Scientist: A phenylalanine on a helix of RuvC, the bacterial enzyme that cuts Holliday junctions, lies against both helices of this 74-residue minibinder.
The target sequence is MVSVRILGLDPGLRCTGWGLLSCNNGDVTPQAWGHIKPPVSAPLAARLSFLFHELSHCLRQHTPEKVALEMTLVGGGKKDSLKLAFARGVCLAALGTAQCPVYEYEPTHVKKMLVGYGKASKEQMVFMIQQRLSIKSALTADEADALALALTHIYTVEYL
The starting binder is SMLGFLARAIRTAKEKLAELEEEERRAEASGDRSGAGRERIRKIRETIAFGKRLLPQSQREYREQLREVLRRAQ

In silico complex, binder last:
Amino acid sequence: MVSVRILGLDPGLRCTGWGLLSCNNGDVTPQAWGHIKPPVSAPLAARLSFLFHELSHCLRQHTPEKVALEMTLVGGGKKDSLKLAFARGVCLAALGTAQCPVYEYEPTHVKKMLVGYGKASKEQMVFMIQQRLSIKSALTADEADALALALTHIYTVEYL
Amino acid sequence: SMLGFLARAIRTAKEKLAELEEEERRAEASGDRSGAGRERIRKIRETIAFGKRLLPQSQREYREQLREVLRRAQ
């Protein structure tokens, strides 16, 4: 049996979370995690360029075999939805350039899979991920959400 | 192994719950009745309750996996 490296990715223009898990014969271990924060004072184009280059660097460093990406709500028209779509598009461009297979998961599906019901607060998701992955250090909400995406992918595709 | 992964997760959950319960006791003992103090205790208690709901799910998952391992060994 071969290990597989799955990167969870939670796009956001203010903060993009990422988290890398390795799964070997059902044994899941966290390898790395972090976040990307494009400078809030910079123009939009510069912020998107920052996100693209930082994520591209992350992909080169960690060489994931698969990426679990948060699925965007269809039909959202608010300003916050537009900024999310920009960040997501940039992430997809970086993933496509690196030829990484992408699998998408809805936030409520992730919570239902890992928590047993479709809602959990940011604090609850951090707690759940820390205990499930045996992470003793602090995690931001964005890092926890990214790790949750990777773990959901493992439960969905790699376990069986 | 998956059993190893689940066992570590259960151990960590128990440890984190114990830490939160001690934090709750210290917060109560402090006597801080300010709005911030009451909110801190409320959040601790909510997290404890959440963890106590999750722990049996993890334990069931472990038992199910253990049964599968034993079945295959026969």
What surrounds that ring?

Colleague: It is the target's F127. Nearby V115 and M128 offer nonpolar surface, Q131 and R132 follow along its helix, and the site extends to a strand carrying D27 and V28. Every structure and binding outcome here is computed, not measured. Each variant is compared with the working design, the best so far.

Scientist: What does F5→Y do in the binder's first helix?

Colleague: It is predicted to be neutral. Phenylalanine packs against target V28, R132 and L133. Tyrosine keeps V28 and trades the others for a hydrogen bond to target Y155, apparently an even exchange. F5 stays.

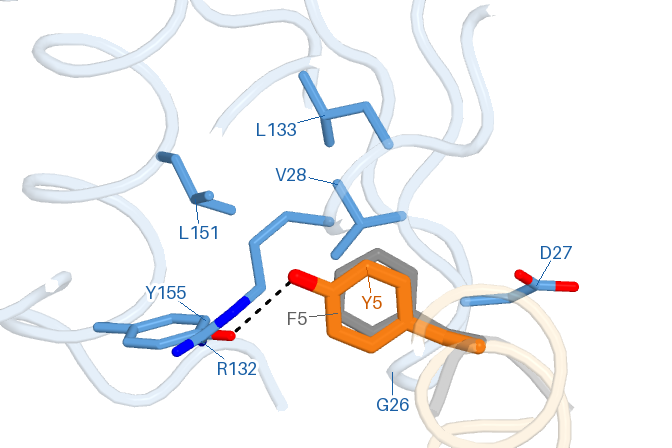
F5→Y near target V28, R132, L133 and Y155, with the old side chain gray, the new one orange and target residues blue. Only one of the repeated predictions is pictured each time, with dashes for its possible hydrogen bonds; the text goes by what most predictions agree on, which may be fewer bonds.

Scientist: And G51→A, in the second helix?

Colleague: Predicted affinity falls. Glycine only grazes target F127. Alanine packs against it, but binder L17 loses F127, K16 loses target Q130, and F50 loses target M128. Even a methyl group may push the surfaces apart here.

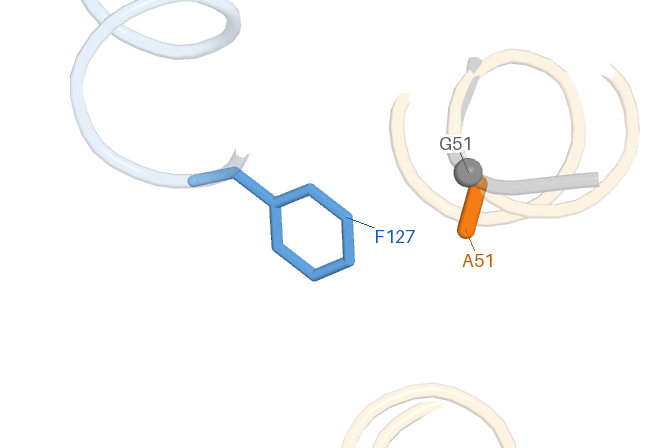
G51→A beside target F127.

Scientist: How about S1→Q, in the N-terminal loop?

Colleague: It scores far below the working design. Serine's backbone hydrogen-bonds to target D27, whereas glutamine merely brushes N25, G26 and D27. The longer side chain may unseat the terminus, though that hardly explains so large a drop.

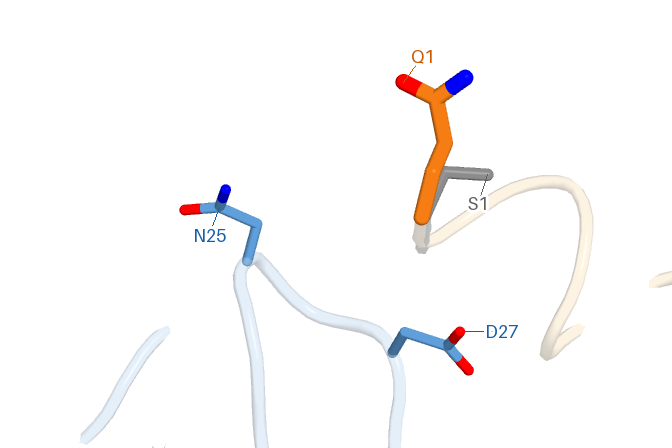
S1→Q near target N25 and D27.

Scientist: What about T12→S, in the first helix?

Colleague: That is predicted to boost binding, and it enters the working design. Both residues pack against target Q131 and S134, but the hydrogen bond moves from S134 to Q131. Binder R8 gains a bond to the target's V28 backbone, while F5, K16 and L17 lose some packing. Dropping the methyl may let the helix settle into better hydrogen-bonding geometry.

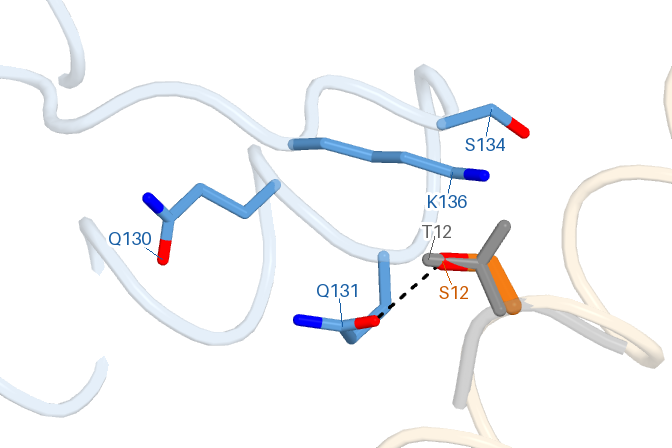
T12→S with target Q131 and S134.

Scientist: Does Q65→H matter, farther along the second helix?

Colleague: It is predicted to be harmless, without any gain. Glutamine has no lasting contact, while histidine packs against target Y159 and hydrogen-bonds to it. Contacts at this edge seem to count for little, and Q65 stays.

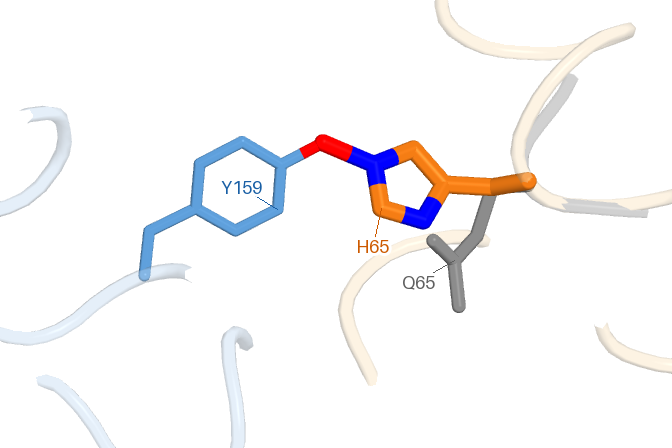
Q65→H beside target Y159.

Scientist: Back in the first helix, what of A13→L?

Colleague: It is predicted to be beneficial and is carried forward. Alanine hardly reaches target Q131, whereas leucine packs against both Q131 and F127. Binder L20 also regains F127, although S12 lets go of target S134. The larger nonpolar group probably fills spare room.

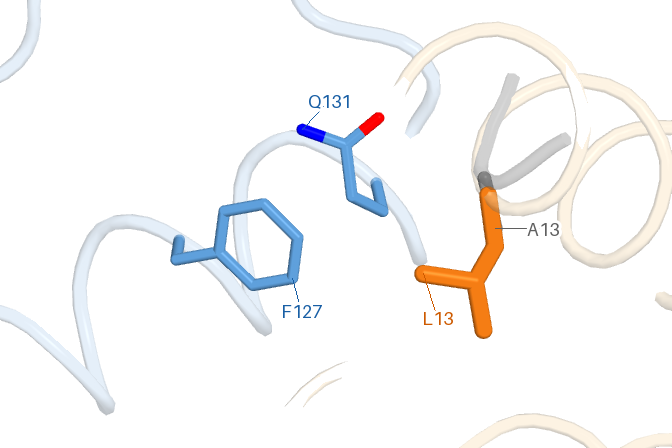
A13→L with target F127 and Q131.

Scientist: And F50→M, in the second helix?

Colleague: Predicted affinity falls sharply. Phenylalanine spans target V115, Q124, F127 and M128. Methionine keeps Q124 and F127 but shifts toward E123, abandoning V115 and M128. Binder R8 and S12 lose contacts too. A flexible chain seems unable to cover this patch as a broad ring does.

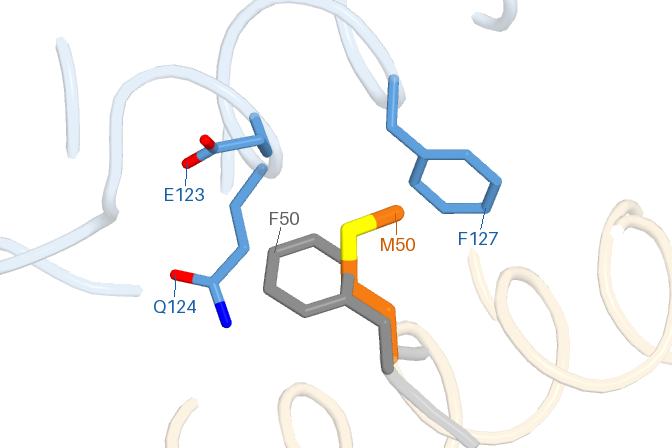
F50→M near target E123, Q124 and F127, with the old binder laid onto the new pose.

Scientist: What happens with P56→A?

Colleague: It scores above the working design and replaces it. Neither residue has a steady target contact, but proline disrupts helical hydrogen bonding, so alanine plausibly regularizes the second helix. Elsewhere, binder S1 bonds to the target's N25 backbone, S12 bonds to the Q131 backbone, and M2 packs against Y155. Binder L13 gives up target F127, and L54 gives up V115.

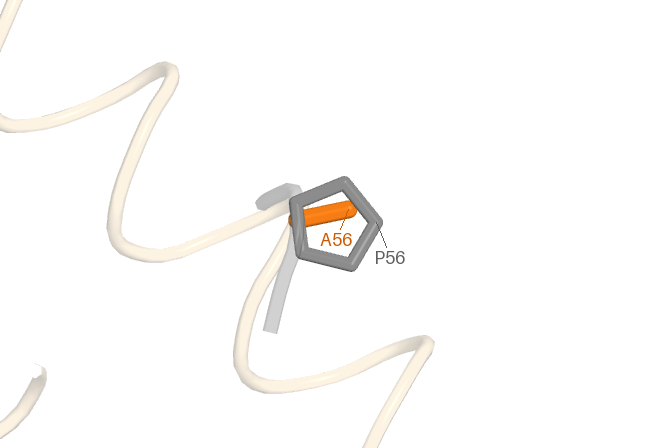
P56→A, with no target residue close enough to be drawn.

Scientist: How does L20→V fare in the first helix?

Colleague: It is predicted to be very harmful. Leucine rests on target F127, but the valine variant has no reliable placement on the target. Valine is shorter and less comfortable in a helix, and either could contribute.

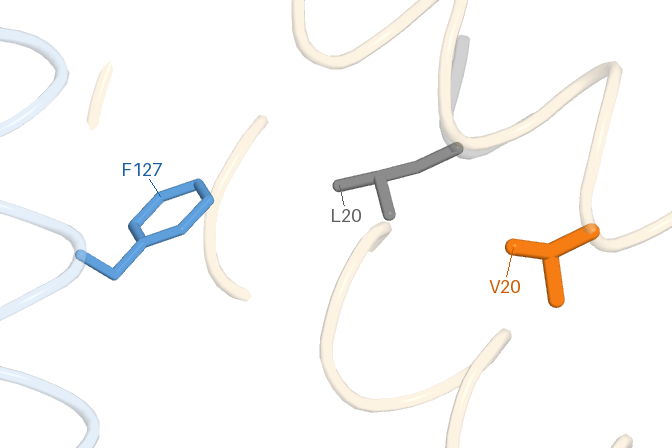
L20→V near target F127, with the variant laid onto the earlier design's pose.

Scientist: And Q57→L, in the second helix?

Colleague: Predicted affinity holds level. Glutamine hydrogen-bonds to the target's M113 backbone, while leucine packs against neighboring V115. Either chemistry appears to find a partner here, and Q57 stays.

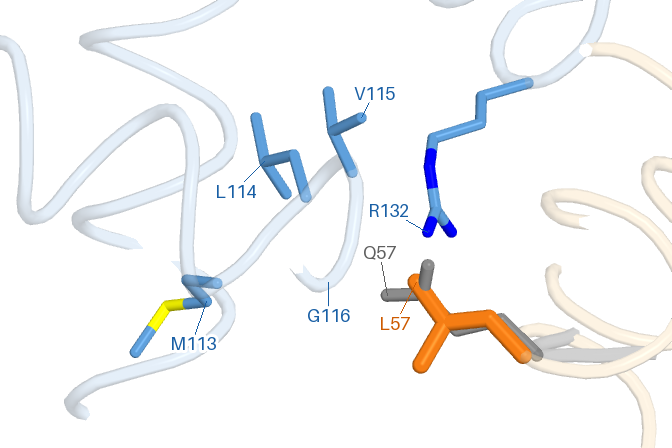
Q57→L near target M113 and V115.

Scientist: What does G51→M do?

Colleague: It is predicted to diminish binding severely. Glycine just skims target F127, and with methionine no dependable complex emerges. Together with the alanine result, this suggests there is too little room for a side chain.

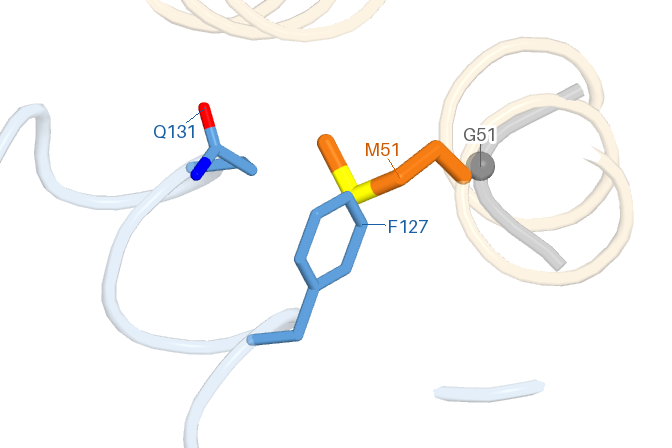
G51→M near target F127 and Q131, with the variant laid onto the earlier design's pose.

Scientist: What about E68→M, toward the binder's C-terminus?

Colleague: It scores about even, so E68 remains. Glutamate grazes target L160, and methionine grazes E158 and Y159. Binder R53 and Q57 pick up hydrogen bonds elsewhere, but position 68 itself seems too peripheral to matter.

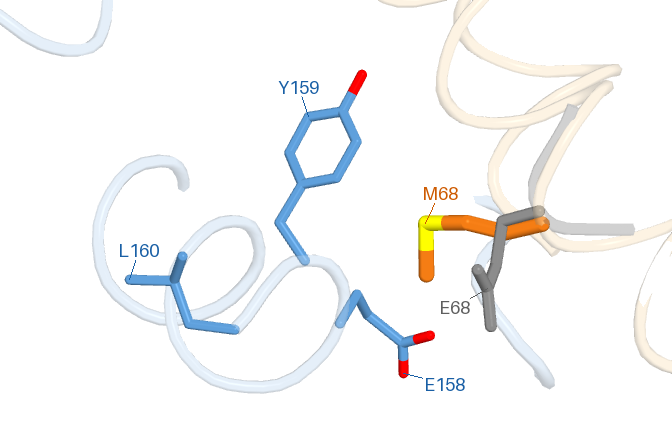
E68→M near target E158, Y159 and L160.

Scientist: And the charge reversal E61→K, on the same helix?

Colleague: That is predicted to be deleterious. Glutamate forms a salt bridge with target R132, hydrogen-bonds to Y155 and Y159, and packs against both tyrosines. Lysine keeps only the packing, and the contacts that arrived with P56→A disappear. Binder Q57 now bonds to R132, but that probably cannot make up for putting a positive charge beside the arginine.

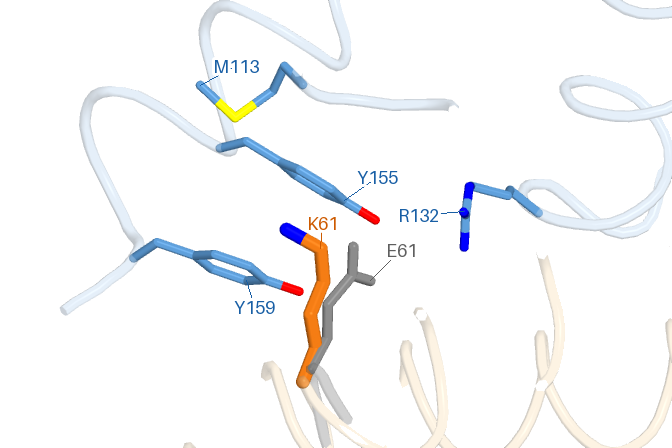
E61→K with target R132, Y155 and Y159.

Scientist: What comes of L13→D?

Colleague: Predicted affinity falls steeply. Leucine packs against target Q131, whereas the aspartate variant cannot be positioned with confidence. Since alanine is tolerated and leucine preferred, the likely problem is burying a charge near target F127.

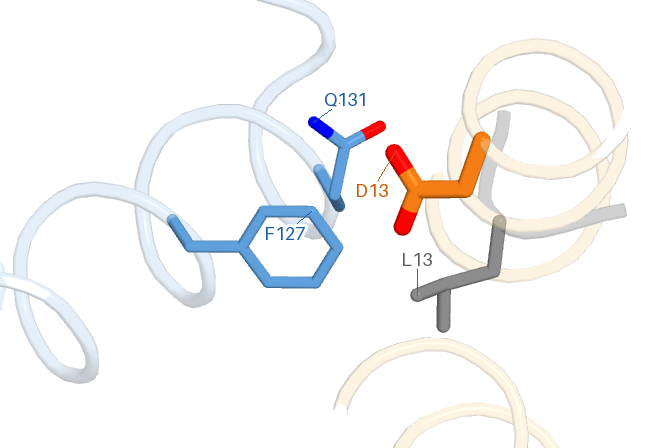
L13→D near target F127 and Q131, with the variant laid onto the earlier design's pose.

Scientist: How about R53→H, in the second helix?

Colleague: It is predicted to be neutral, and R53 stays. Arginine scarcely meets target Y117. Histidine packs against it and hydrogen-bonds to the target's V115 backbone. The contacts alone don't explain why that brings no gain.

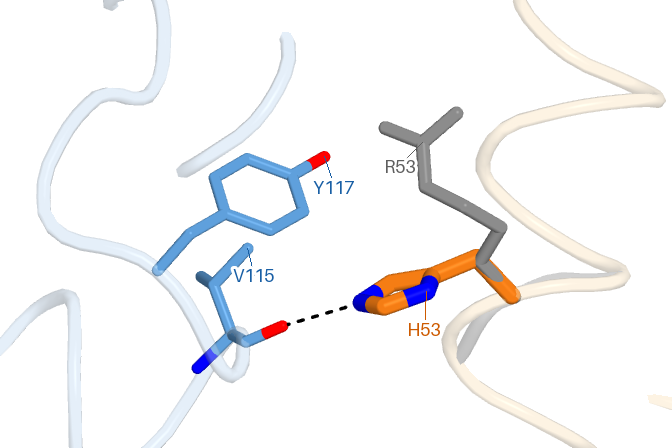
R53→H with target V115 and Y117.

Scientist: And K43→R, earlier in that helix?

Colleague: It scores level with the working design and isn't adopted. K43 pairs with target E123 in the starting design, but by now neither lysine nor arginine holds a steady contact. Exchanging similar charges there would be expected to change little.

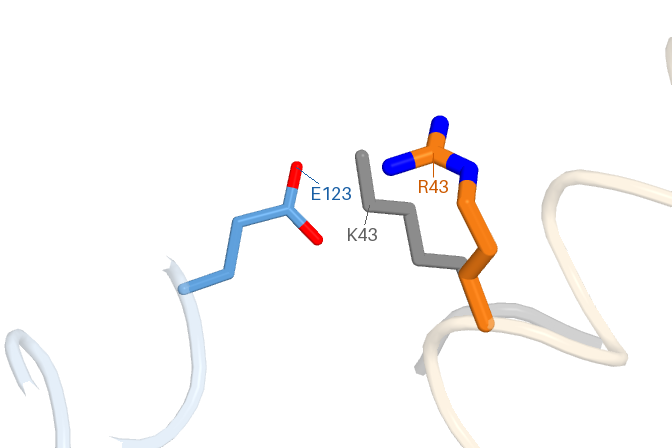
K43→R near target E123.

Scientist: What does R72→F do near the binder's tail?

Colleague: Predicted affinity is essentially unchanged. Arginine hydrogen-bonds to the backbone of L160, the target's terminal residue, while phenylalanine finds no lasting partner. That bond looks dispensable, though R72 is retained.

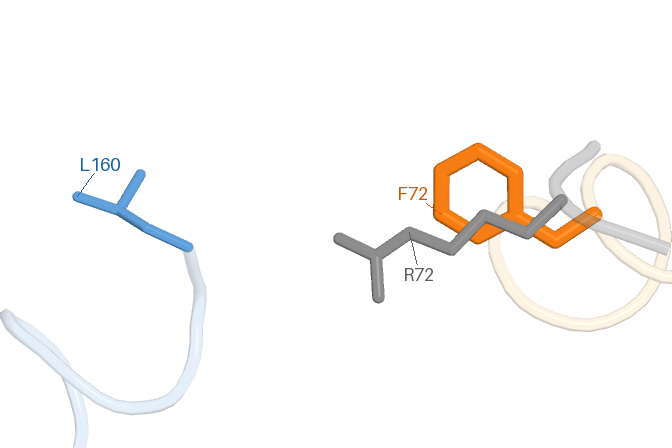
R72→F near target L160.

Scientist: And R8→S, in the first helix?

Colleague: It is predicted to be harmless but no better, so R8 stays. Arginine makes a salt bridge with target D27 and a bond to the V28 backbone, while serine only brushes S134. Water may compete for those polar partners, making the loss cheap.

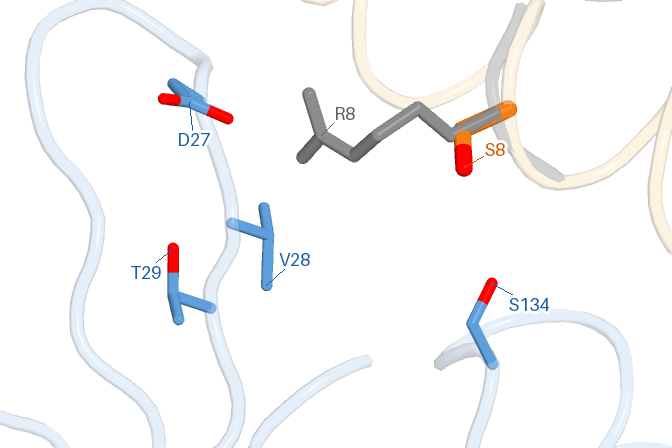
R8→S near target D27, V28 and S134.

Scientist: What about L20→G?

Colleague: It scores far below the working design. Leucine's side chain, which packs against target F127, is gone, and no trustworthy binding arrangement remains. Like valine, glycine has less reach and favors helices less, so both results suggest a need for leucine's length, its helix stability, or both.

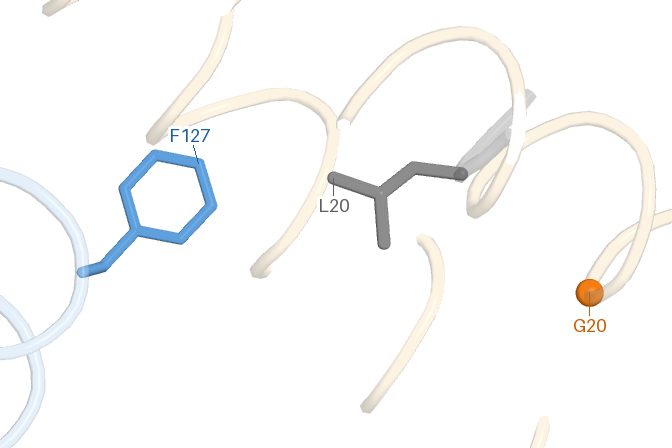
L20→G near target F127, with the variant laid onto the earlier design's pose.

Scientist: Which design comes out best overall?

Colleague: The one carrying T12→S/A13→L/P56→A. It scores far above the start, and its predicted interface is confident.
Its sequence is SMLGFLARAIRSLKEKLAELEEEERRAEASGDRSGAGRERIRKIRETIAFGKRLLAQSQREYREQLREVLRRAQ

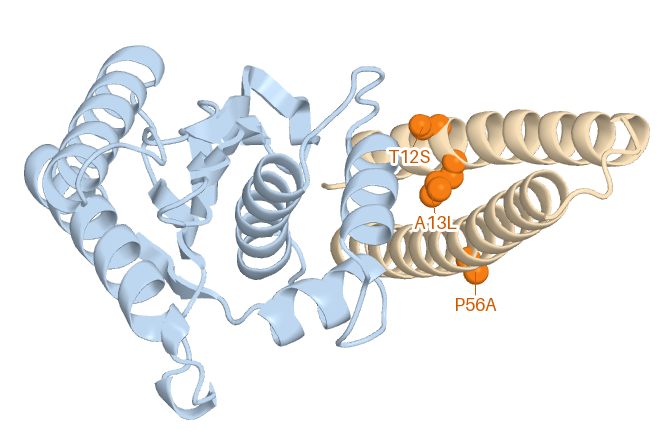
The final complex, with the target pale blue, the binder pale orange and side chains that differ from the start as orange spheres.

Scientist: So what does this target want from a binder?

Colleague: The predictions favor a close nonpolar fit around target F127, with leucine at binder position 20, phenylalanine at 50 reaching across to target V115 and M128, and glycine at 51 to leave room. Against target Q131, they favor leucine at 13 and a small hydrogen-bonding serine at 12. They also prefer glutamate at 61 facing target R132, alanine over proline at 56, and serine over glutamine at 1.

Binder positions 5, 8, 43, 53, 57, 65, 68 and 72 tolerate the substitutions tried, with no predicted gain. The changes to avoid, by these predictions, are shortening L20, replacing the F50 ring with a flexible chain, adding bulk at 51, putting a negative charge at 13 and reversing the charge at 61.